# A helical minibinder against a bacterial DUF4065 domain-containing protein

The starting design is a four-helix, 91-residue minibinder that lies across two helices of its target, a bacterial DUF4065 domain-containing protein.

Target: MMGILQVASYIYKRYMDDFGVRIDEMKLHKLLYFTQRECLIQKGEPMFEAHFEAWKYGPVMVQIRQYYKNDSFPELMDKEQVVQYEPVFDMVFKTYAPQKSWSLSTLTHGEYSWKHAREGYDELDSCEVEMKTEDIMVDANRVRERRAVLRQLNLYSA

Starting binder: SVRERFSREEIAEALRILKEAQREVDEEVPDDADPVVAATMMLRRVAKRLMEKYSPRDAAMLAHFVSWLVGMGFADRMKKVSREIMEEIRR

Here is the predicted structure of the unmutated complex.
Amino acid sequence: MMGILQVASYIYKRYMDDFGVRIDEMKLHKLLYFTQRECLIQKGEPMFEAHFEAWKYGPVMVQIRQYYKNDSFPELMDKEQVVQYEPVFDMVFKTYAPQKSWSLSTLTHGEYSWKHAREGYDELDSCEVEMKTEDIMVDANRVRERRAVLRQLNLYSA
Amino acid sequence: SVRERFSREEIAEALRILKEAQREVDEEVPDDADPVVAATMMLRRVAKRLMEKYSPRDAAMLAHFVSWLVGMGFADRMKKVSREIMEEIRR
Repeated sequence: MMGILQVASYIYKRYMDDFGVRIDEMKLHKLLYFTQRECLIQKGEPMFEAHFEAWKYGPVMVQIRQYYKNDSFPELMDKEQVVQYEPVFDMVFKTYAPQKSWSLSTLTHGEYSWKHAREGYDELDSCEVEMKTEDIMVDANRVRERRAVLRQLNLYSA
Repeated sequence: SVRERFSREEIAEALRILKEAQREVDEEVPDDADPVVAATMMLRRVAKRLMEKYSPRDAAMLAHFVSWLVGMGFADRMKKVSREIMEEIRR
């Protein structure tokens, strides 16, 4: 398992390497969420200990916000851990990193983990309820189902 | 079911329409656009394009299915937008 700052720092730096621009903060939080969900899909286990809050426009990891604001993400990457998790990061960077922040927010609004945490709130209310990893596993299984349908239709590109 | 009602080719074309609508909206909205507004713009375009070939009911079914395939949720907002587009077409 990786530390959250290791994961956030890796995504932050890889995005600059792959796209040539600094990742916007809204997108960084969404890619963190999709990374965790993808790790649950591929490895059956979380990549990191996550404390996502179900904010209005999608999951937010409050503890990394200051590092983003101050442009102060440390270089904490263990090369062996990066190699171990590379297939997870590759899927996230192929599928979600190219999308605009508004599109990623729309995707996260469909997630059971986000909706369940917001139960009792209106769609545009402020909400800081923590999303549960067991609920993210529900979403991971739904992604597996959608991928199976795409494969049956010969429309899946991994 | 949608898979029994529509051919693979029809589903593939609807996916292309969705992706094209997404790209068009990306070009028109600022980087800090409200996600609900931008998603609504995209869905209206998908629905209108599909209704050139399909009944309003079939267009809605197909739009909903391909949105599900790409992981766009069944949020109440998307259902409301679909109903609003159907009402506009009846005029």

Binder helices 1 and 2 surround the target's Trp102, while helix 3 and the start of helix 1 cover a nonpolar target strip of Val149, Leu150, Leu153 and Leu155. Throughout, Tyr57 and residues numbered 99 or higher are the target's; the rest are the binder's. All structures and binding changes are computed, with no measurement to confirm them.

## The turn into helix 4

The first design is A47L/A63G/G71N. Neither alanine has a steady target contact, and Gly71 grazes Leu107 and Arg146. Predicted affinity increases greatly, making this the running best. Asn71 hydrogen-bonds to Glu111 and the Leu107 backbone, while Phe74 settles against Trp102 and Leu107. Leu47 and Gly63 stay off the interface but may adjust the fold.

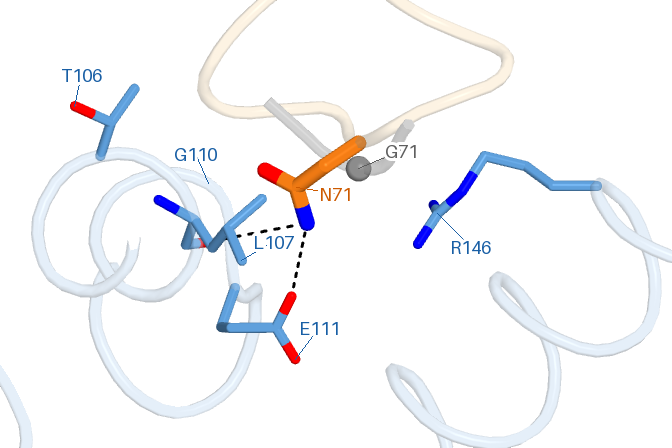
G71N near target Leu107 and Glu111, with the old side chain gray, the new one orange and target residues blue. Only one of the repeated predictions is pictured each time, with dashes for its possible hydrogen bonds; some don't hold up in repeat predictions, and the text doesn't count them.

R3T/N71I/G73N replaces that asparagine, along with Arg3, which hydrogen-bonds to Gln152, and Gly73, which skims Thr106 and Gly110. It scores far below the running best. The hydrogen bonds from 3 and 71 vanish, and Asn73 presses against Thr106, His109 and Gly110, perhaps levering Phe74 off Trp102.

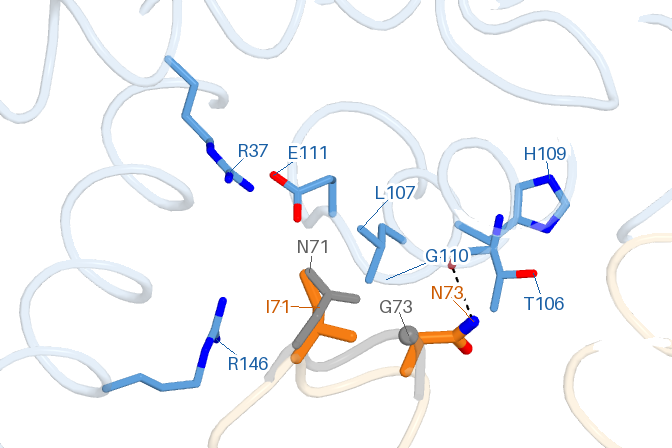
N71I/G73N beside target Thr106, Leu107, His109 and Gly110.

## Around Trp102 and its helix

In Q22F/D31L/A39W, the outgoing Gln22 hydrogen-bonds to Gln99 and Ser103, Asp31 pairs with Lys100, and Ala39 touches Trp102. The set is predicted to diminish binding sharply. Nonpolar contacts replace those polar bonds, and Val25 and Met42 leave Trp102, suggesting that the added bulk distorts its cradle.

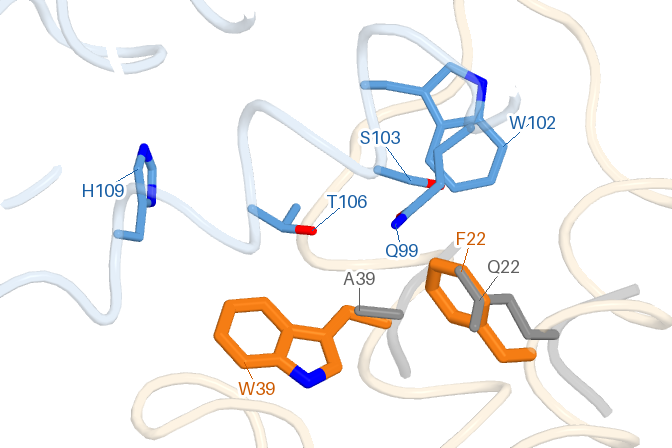
Q22F/A39W around target Trp102, Ser103 and Thr106.

R8F/V36E/A38L alters Arg8, which bonds to the backbone of Leu153 and Asn154, Val36 near Glu123, and Ala38 against Trp102. Predicted affinity decreases steeply. Leu38 still meets Trp102, but Phe8 cannot make the backbone bonds and Glu36 brings negative charge to Glu123, both plausible costs.

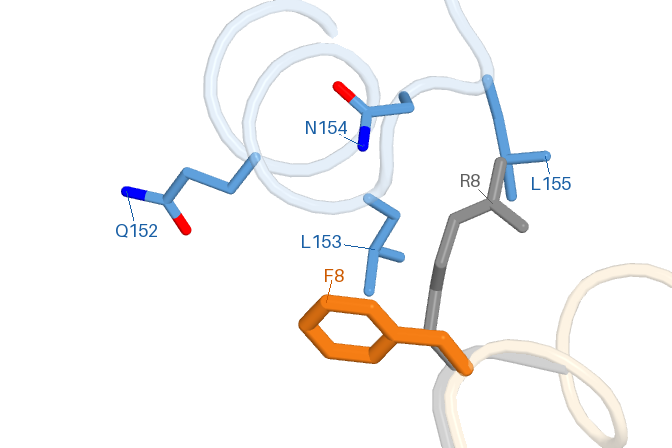
R8F beside target Leu153 and Asn154.

Next comes V25D/P35Q/N71V. Val25 rests on Trp102, Pro35 on Tyr57, Trp102 and Ser105, and Asn71 on Leu107. The design scores far below the running best. Gln35 gains a bond to Ser105, but Gln22 loses its bond to Ser103, Asp26 its bond to Trp102, and Val71 makes none. A charged Asp25 against the indole may unsettle this cluster.

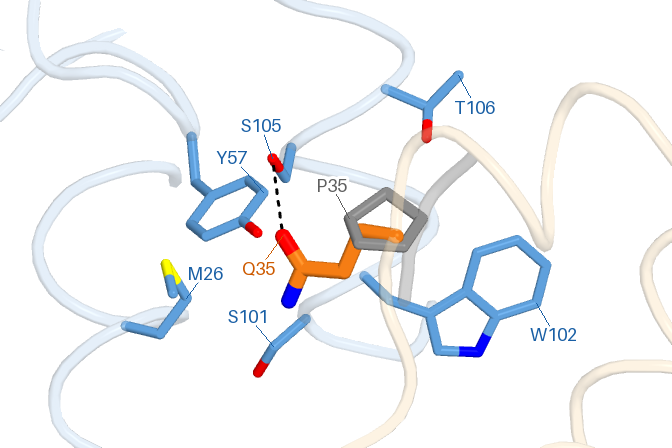
P35Q among target Tyr57, Trp102 and Ser105.

E27A/N71G/M72G changes Glu27, which has no steady partner, Asn71, bonded to Leu107 and Glu111, and Met72, which lies on Gly110. It is predicted to boost binding and becomes the running best. Both glycines merely brush the target, so Asn71's hydrogen bonds are dispensable here. The contacts do not explain the gain; perhaps glycine relaxes the turn.

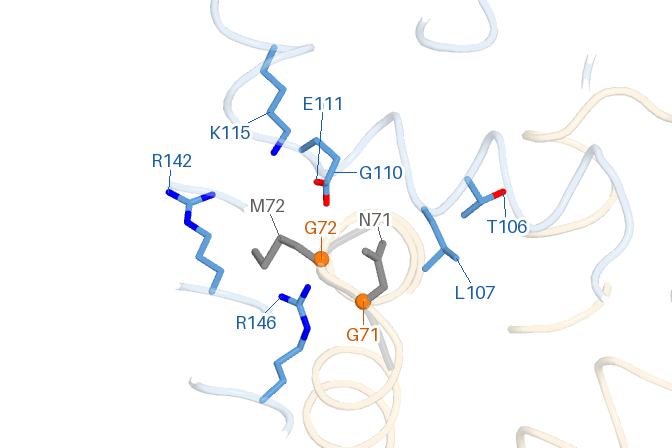
N71G/M72G facing target Leu107, Gly110, Glu111 and Arg146.

## Helix 4 and its neighbours

D31W/A38Y/F74T replaces Asp31, paired with Lys100, Ala38 on Trp102, and Phe74, which spans Trp102, Ser103, Thr106 and Leu107. Predicted affinity decreases greatly. Thr74 hardly reaches that surface and the salt bridge is gone. Tyr38 meets Trp102 and Ser103, possibly displacing Gln22 and Val25 from the indole.

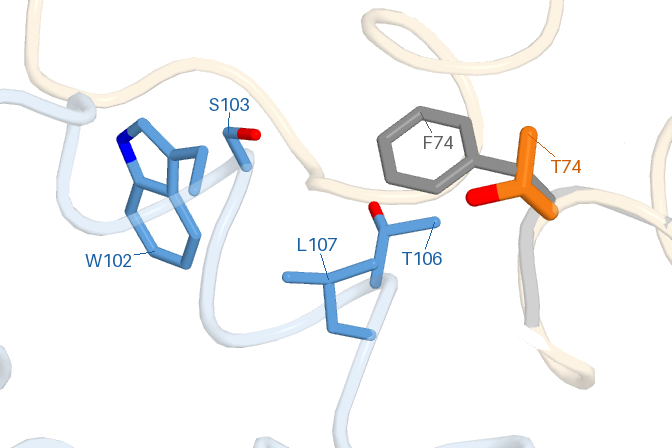
F74T opposite target Trp102, Ser103, Thr106 and Leu107.

Q22L/G71F/F74W changes the same phenylalanine, plus Gln22, bonded to Ser103, and Gly71, near Leu107. This scores far below the running best. Phe71 takes over much of Phe74's site, Trp74 keeps only Thr106, and Leu22 cannot bond to Ser103. Asp76 also parts from Lys115, suggesting that the rings shift helix 4.

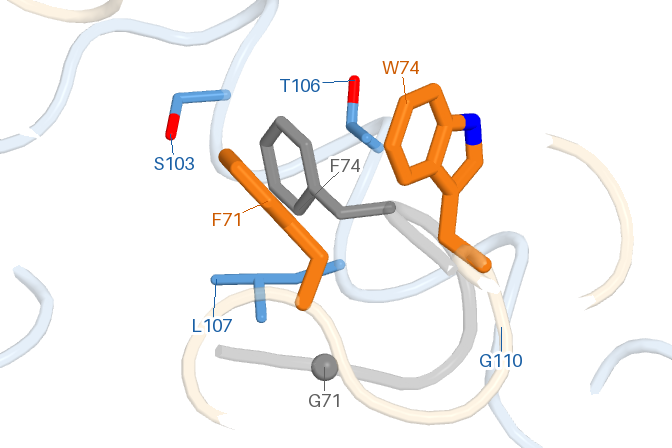
G71F/F74W near target Ser103, Thr106 and Leu107, with the old binder laid onto the new pose.

With I11Y/A38L/F74Y, the outgoing Ile11 touches Leu153, while Ala38 and Phe74 both meet Trp102. Predicted affinity decreases. Tyr11 and Leu38 keep those partners; Tyr74 bonds to Ser103 but leaves Trp102. Crowding by Leu38 is possible, since the earlier Leu38 design also separates position 74 from Trp102.

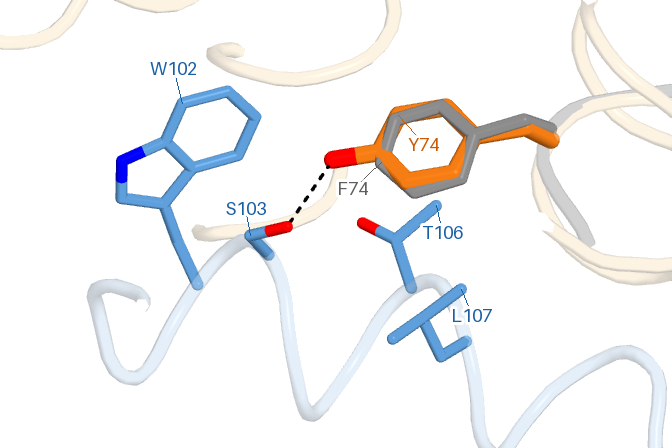
F74Y beside target Trp102, Ser103, Thr106 and Leu107.

R3F/F65Q/F74Q involves Arg3's bond to Gln152, Phe65's contact with Leu153, and Phe74's seat beside Trp102. The combination is predicted to diminish binding. Phe3 finds Leu153, but Gln65 disengages and Gln74 makes only glancing contact, probably because flexible amides substitute poorly for aromatic faces.

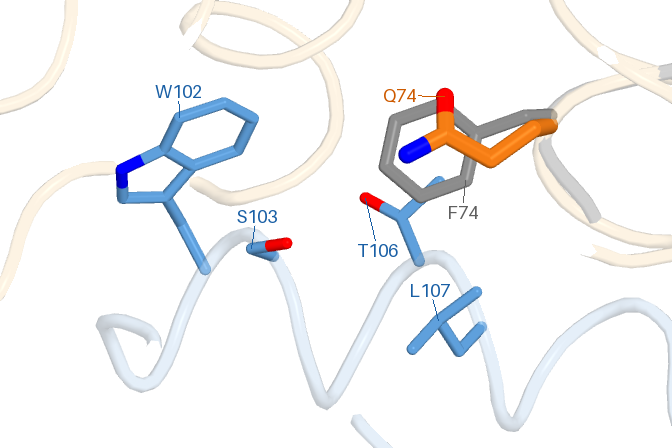
F74Q opposite target Trp102, Ser103, Thr106 and Leu107.

R8K/G72E/F74Y again replaces Phe74, together with Arg8, bonded to Leu153 and Asn154, and Gly72, close to Gly110. Predicted affinity is essentially unchanged, and the running best stands. Lys8 bonds to the Gln152 backbone, Glu72 meets Gly110 and Arg142, and Tyr74 bonds to Ser103 while retaining Trp102. Tyrosine therefore seems acceptable when its ring stays seated.

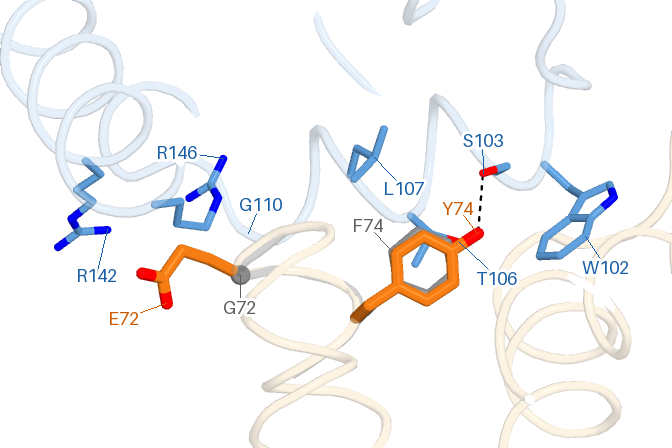
G72E/F74Y near target Trp102, Ser103, Gly110 and Arg142.

In A12E/M42L/D76N, Ala12 starts against Leu155, Met42 against Trp102, and Asp76 in a salt bridge with Lys115. The design scores about level with the running best and is not carried forward. Glu12 and Leu42 keep their partners while Asn76 only grazes Lys115, so that bridge may contribute little.

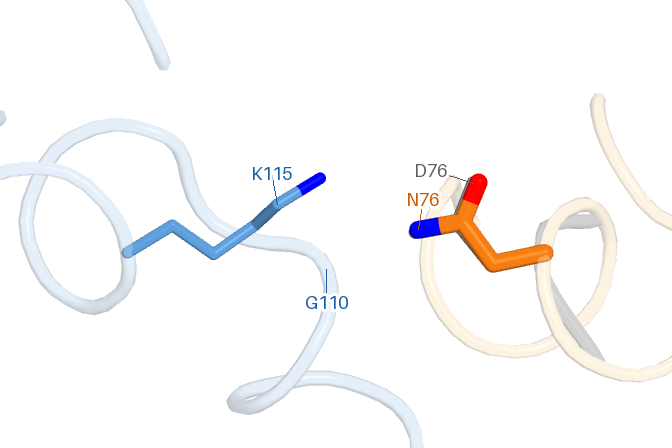
D76N near target Gly110 and Lys115.

## The Leu153 strip and the Tyr57 edge

F65D/L69V/F74L exchanges Phe65 on Leu153, Leu69 on Val149 and Leu150, and Phe74 on the Trp102 helix. It scores below the running best. Asp65 loses contact, Val69 retains only Leu150, and Leu74 scarcely reaches Thr106. Thinner packing on both patches is the likely cause.

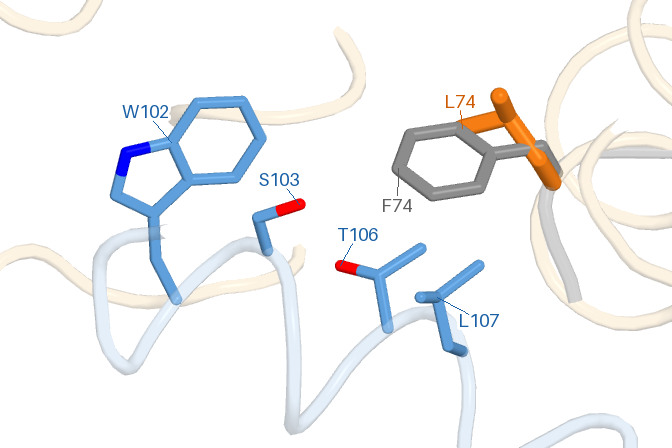
F74L opposite target Trp102, Ser103, Thr106 and Leu107.

I11N/D34V/P35W changes Ile11 on Leu153, Asp34, with no steady partner, and Pro35 among Tyr57, Trp102 and Ser105. Predicted affinity decreases drastically. The binder cannot be placed reliably, so its contacts offer no explanation.

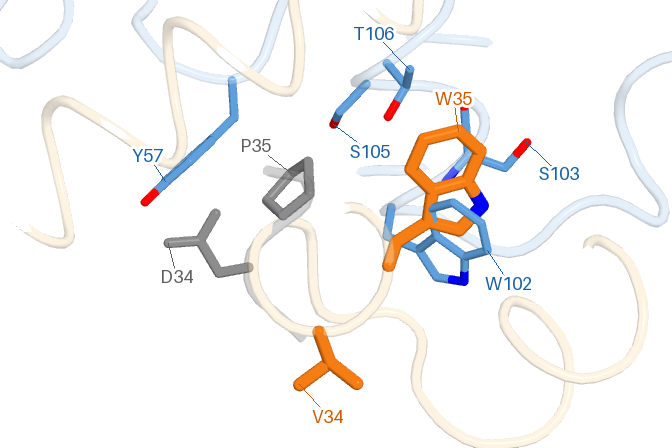
D34V/P35W near target Tyr57, Trp102 and Ser105, with the variant laid onto the earlier design's pose.

R3L/L15G/F74S replaces Arg3, bonded to Gln152, Leu15, which brushes Leu150, and Phe74 beside Trp102. It is predicted to diminish binding greatly. Leu3 reaches Leu153, but Ser74 leaves the ring's site mostly empty. Gly15 may also loosen helix 1, where Arg8 loses Asn154 and Ala12 loses Leu155.

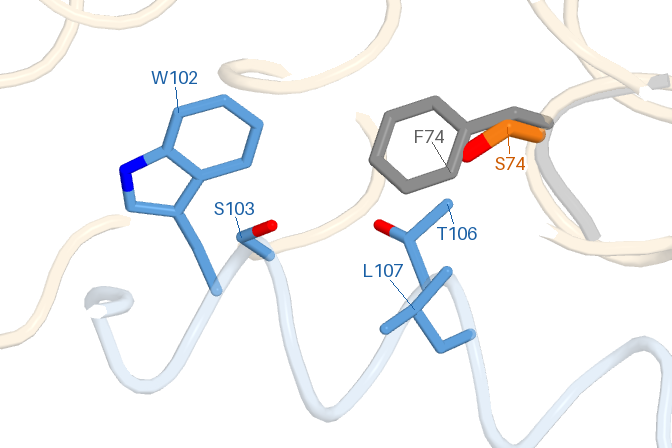
F74S opposite target Trp102, Ser103, Thr106 and Leu107.

R3N/P35E/A38D changes the same arginine, plus Pro35 and Ala38, both against Trp102. The result scores below the running best. Asn3 lacks the Gln152 bond. Glu35 and Asp38 keep their predecessors' partners, but shielding carboxylates from water against aromatic rings is probably costly.

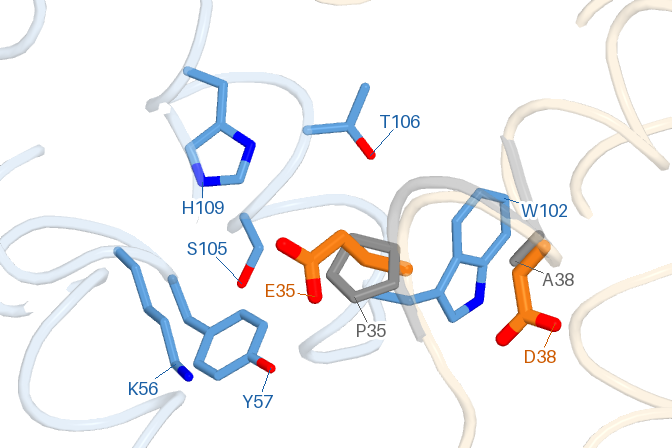
P35E/A38D near target Tyr57, Trp102 and Ser105.

## The whole interface

The best design overall is E27A/A47L/A63G/M72G, with position 71 back to glycine, and it scores far above the start. None of these replacements makes a firm target contact, so they probably act through the binder's conformation; none is tested alone.

Final binder: SVRERFSREEIAEALRILKEAQREVDAEVPDDADPVVAATMMLRRVLKRLMEKYSPRDAAMLGHFVSWLVGGGFADRMKKVSREIMEEIRR

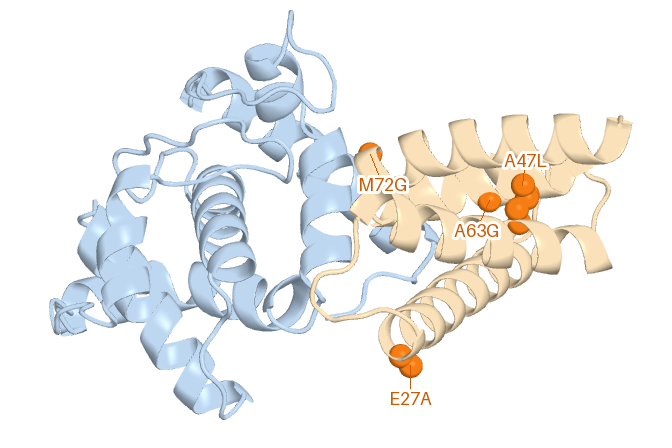
The final complex, with the target pale blue, the binder pale orange and side chains that differ from the start as orange spheres.

The predictions favor a snug enclosure of Trp102: compact nonpolar Val25, Pro35, Ala38 and Ala39, methionine or leucine at 42, and phenylalanine at 74, where tyrosine can also fit. Around it, they favor polar links from Gln22 to Ser103, Asp26 to Trp102 and Asp31 to Lys100. On the Leu153 strip, they favor hydrophobic Ile11, Phe65, Trp68 and Leu69, edged by Arg3 and a basic hydrogen-bond donor at 8. Glycines suit positions 71 to 73.

Because the replacements come in groups, these preferences remain inferences. The predictions argue against bulky or acidic side chains in the compact cradle, polar ones at 11 or 65, and small, non-aromatic or oversized residues at 74.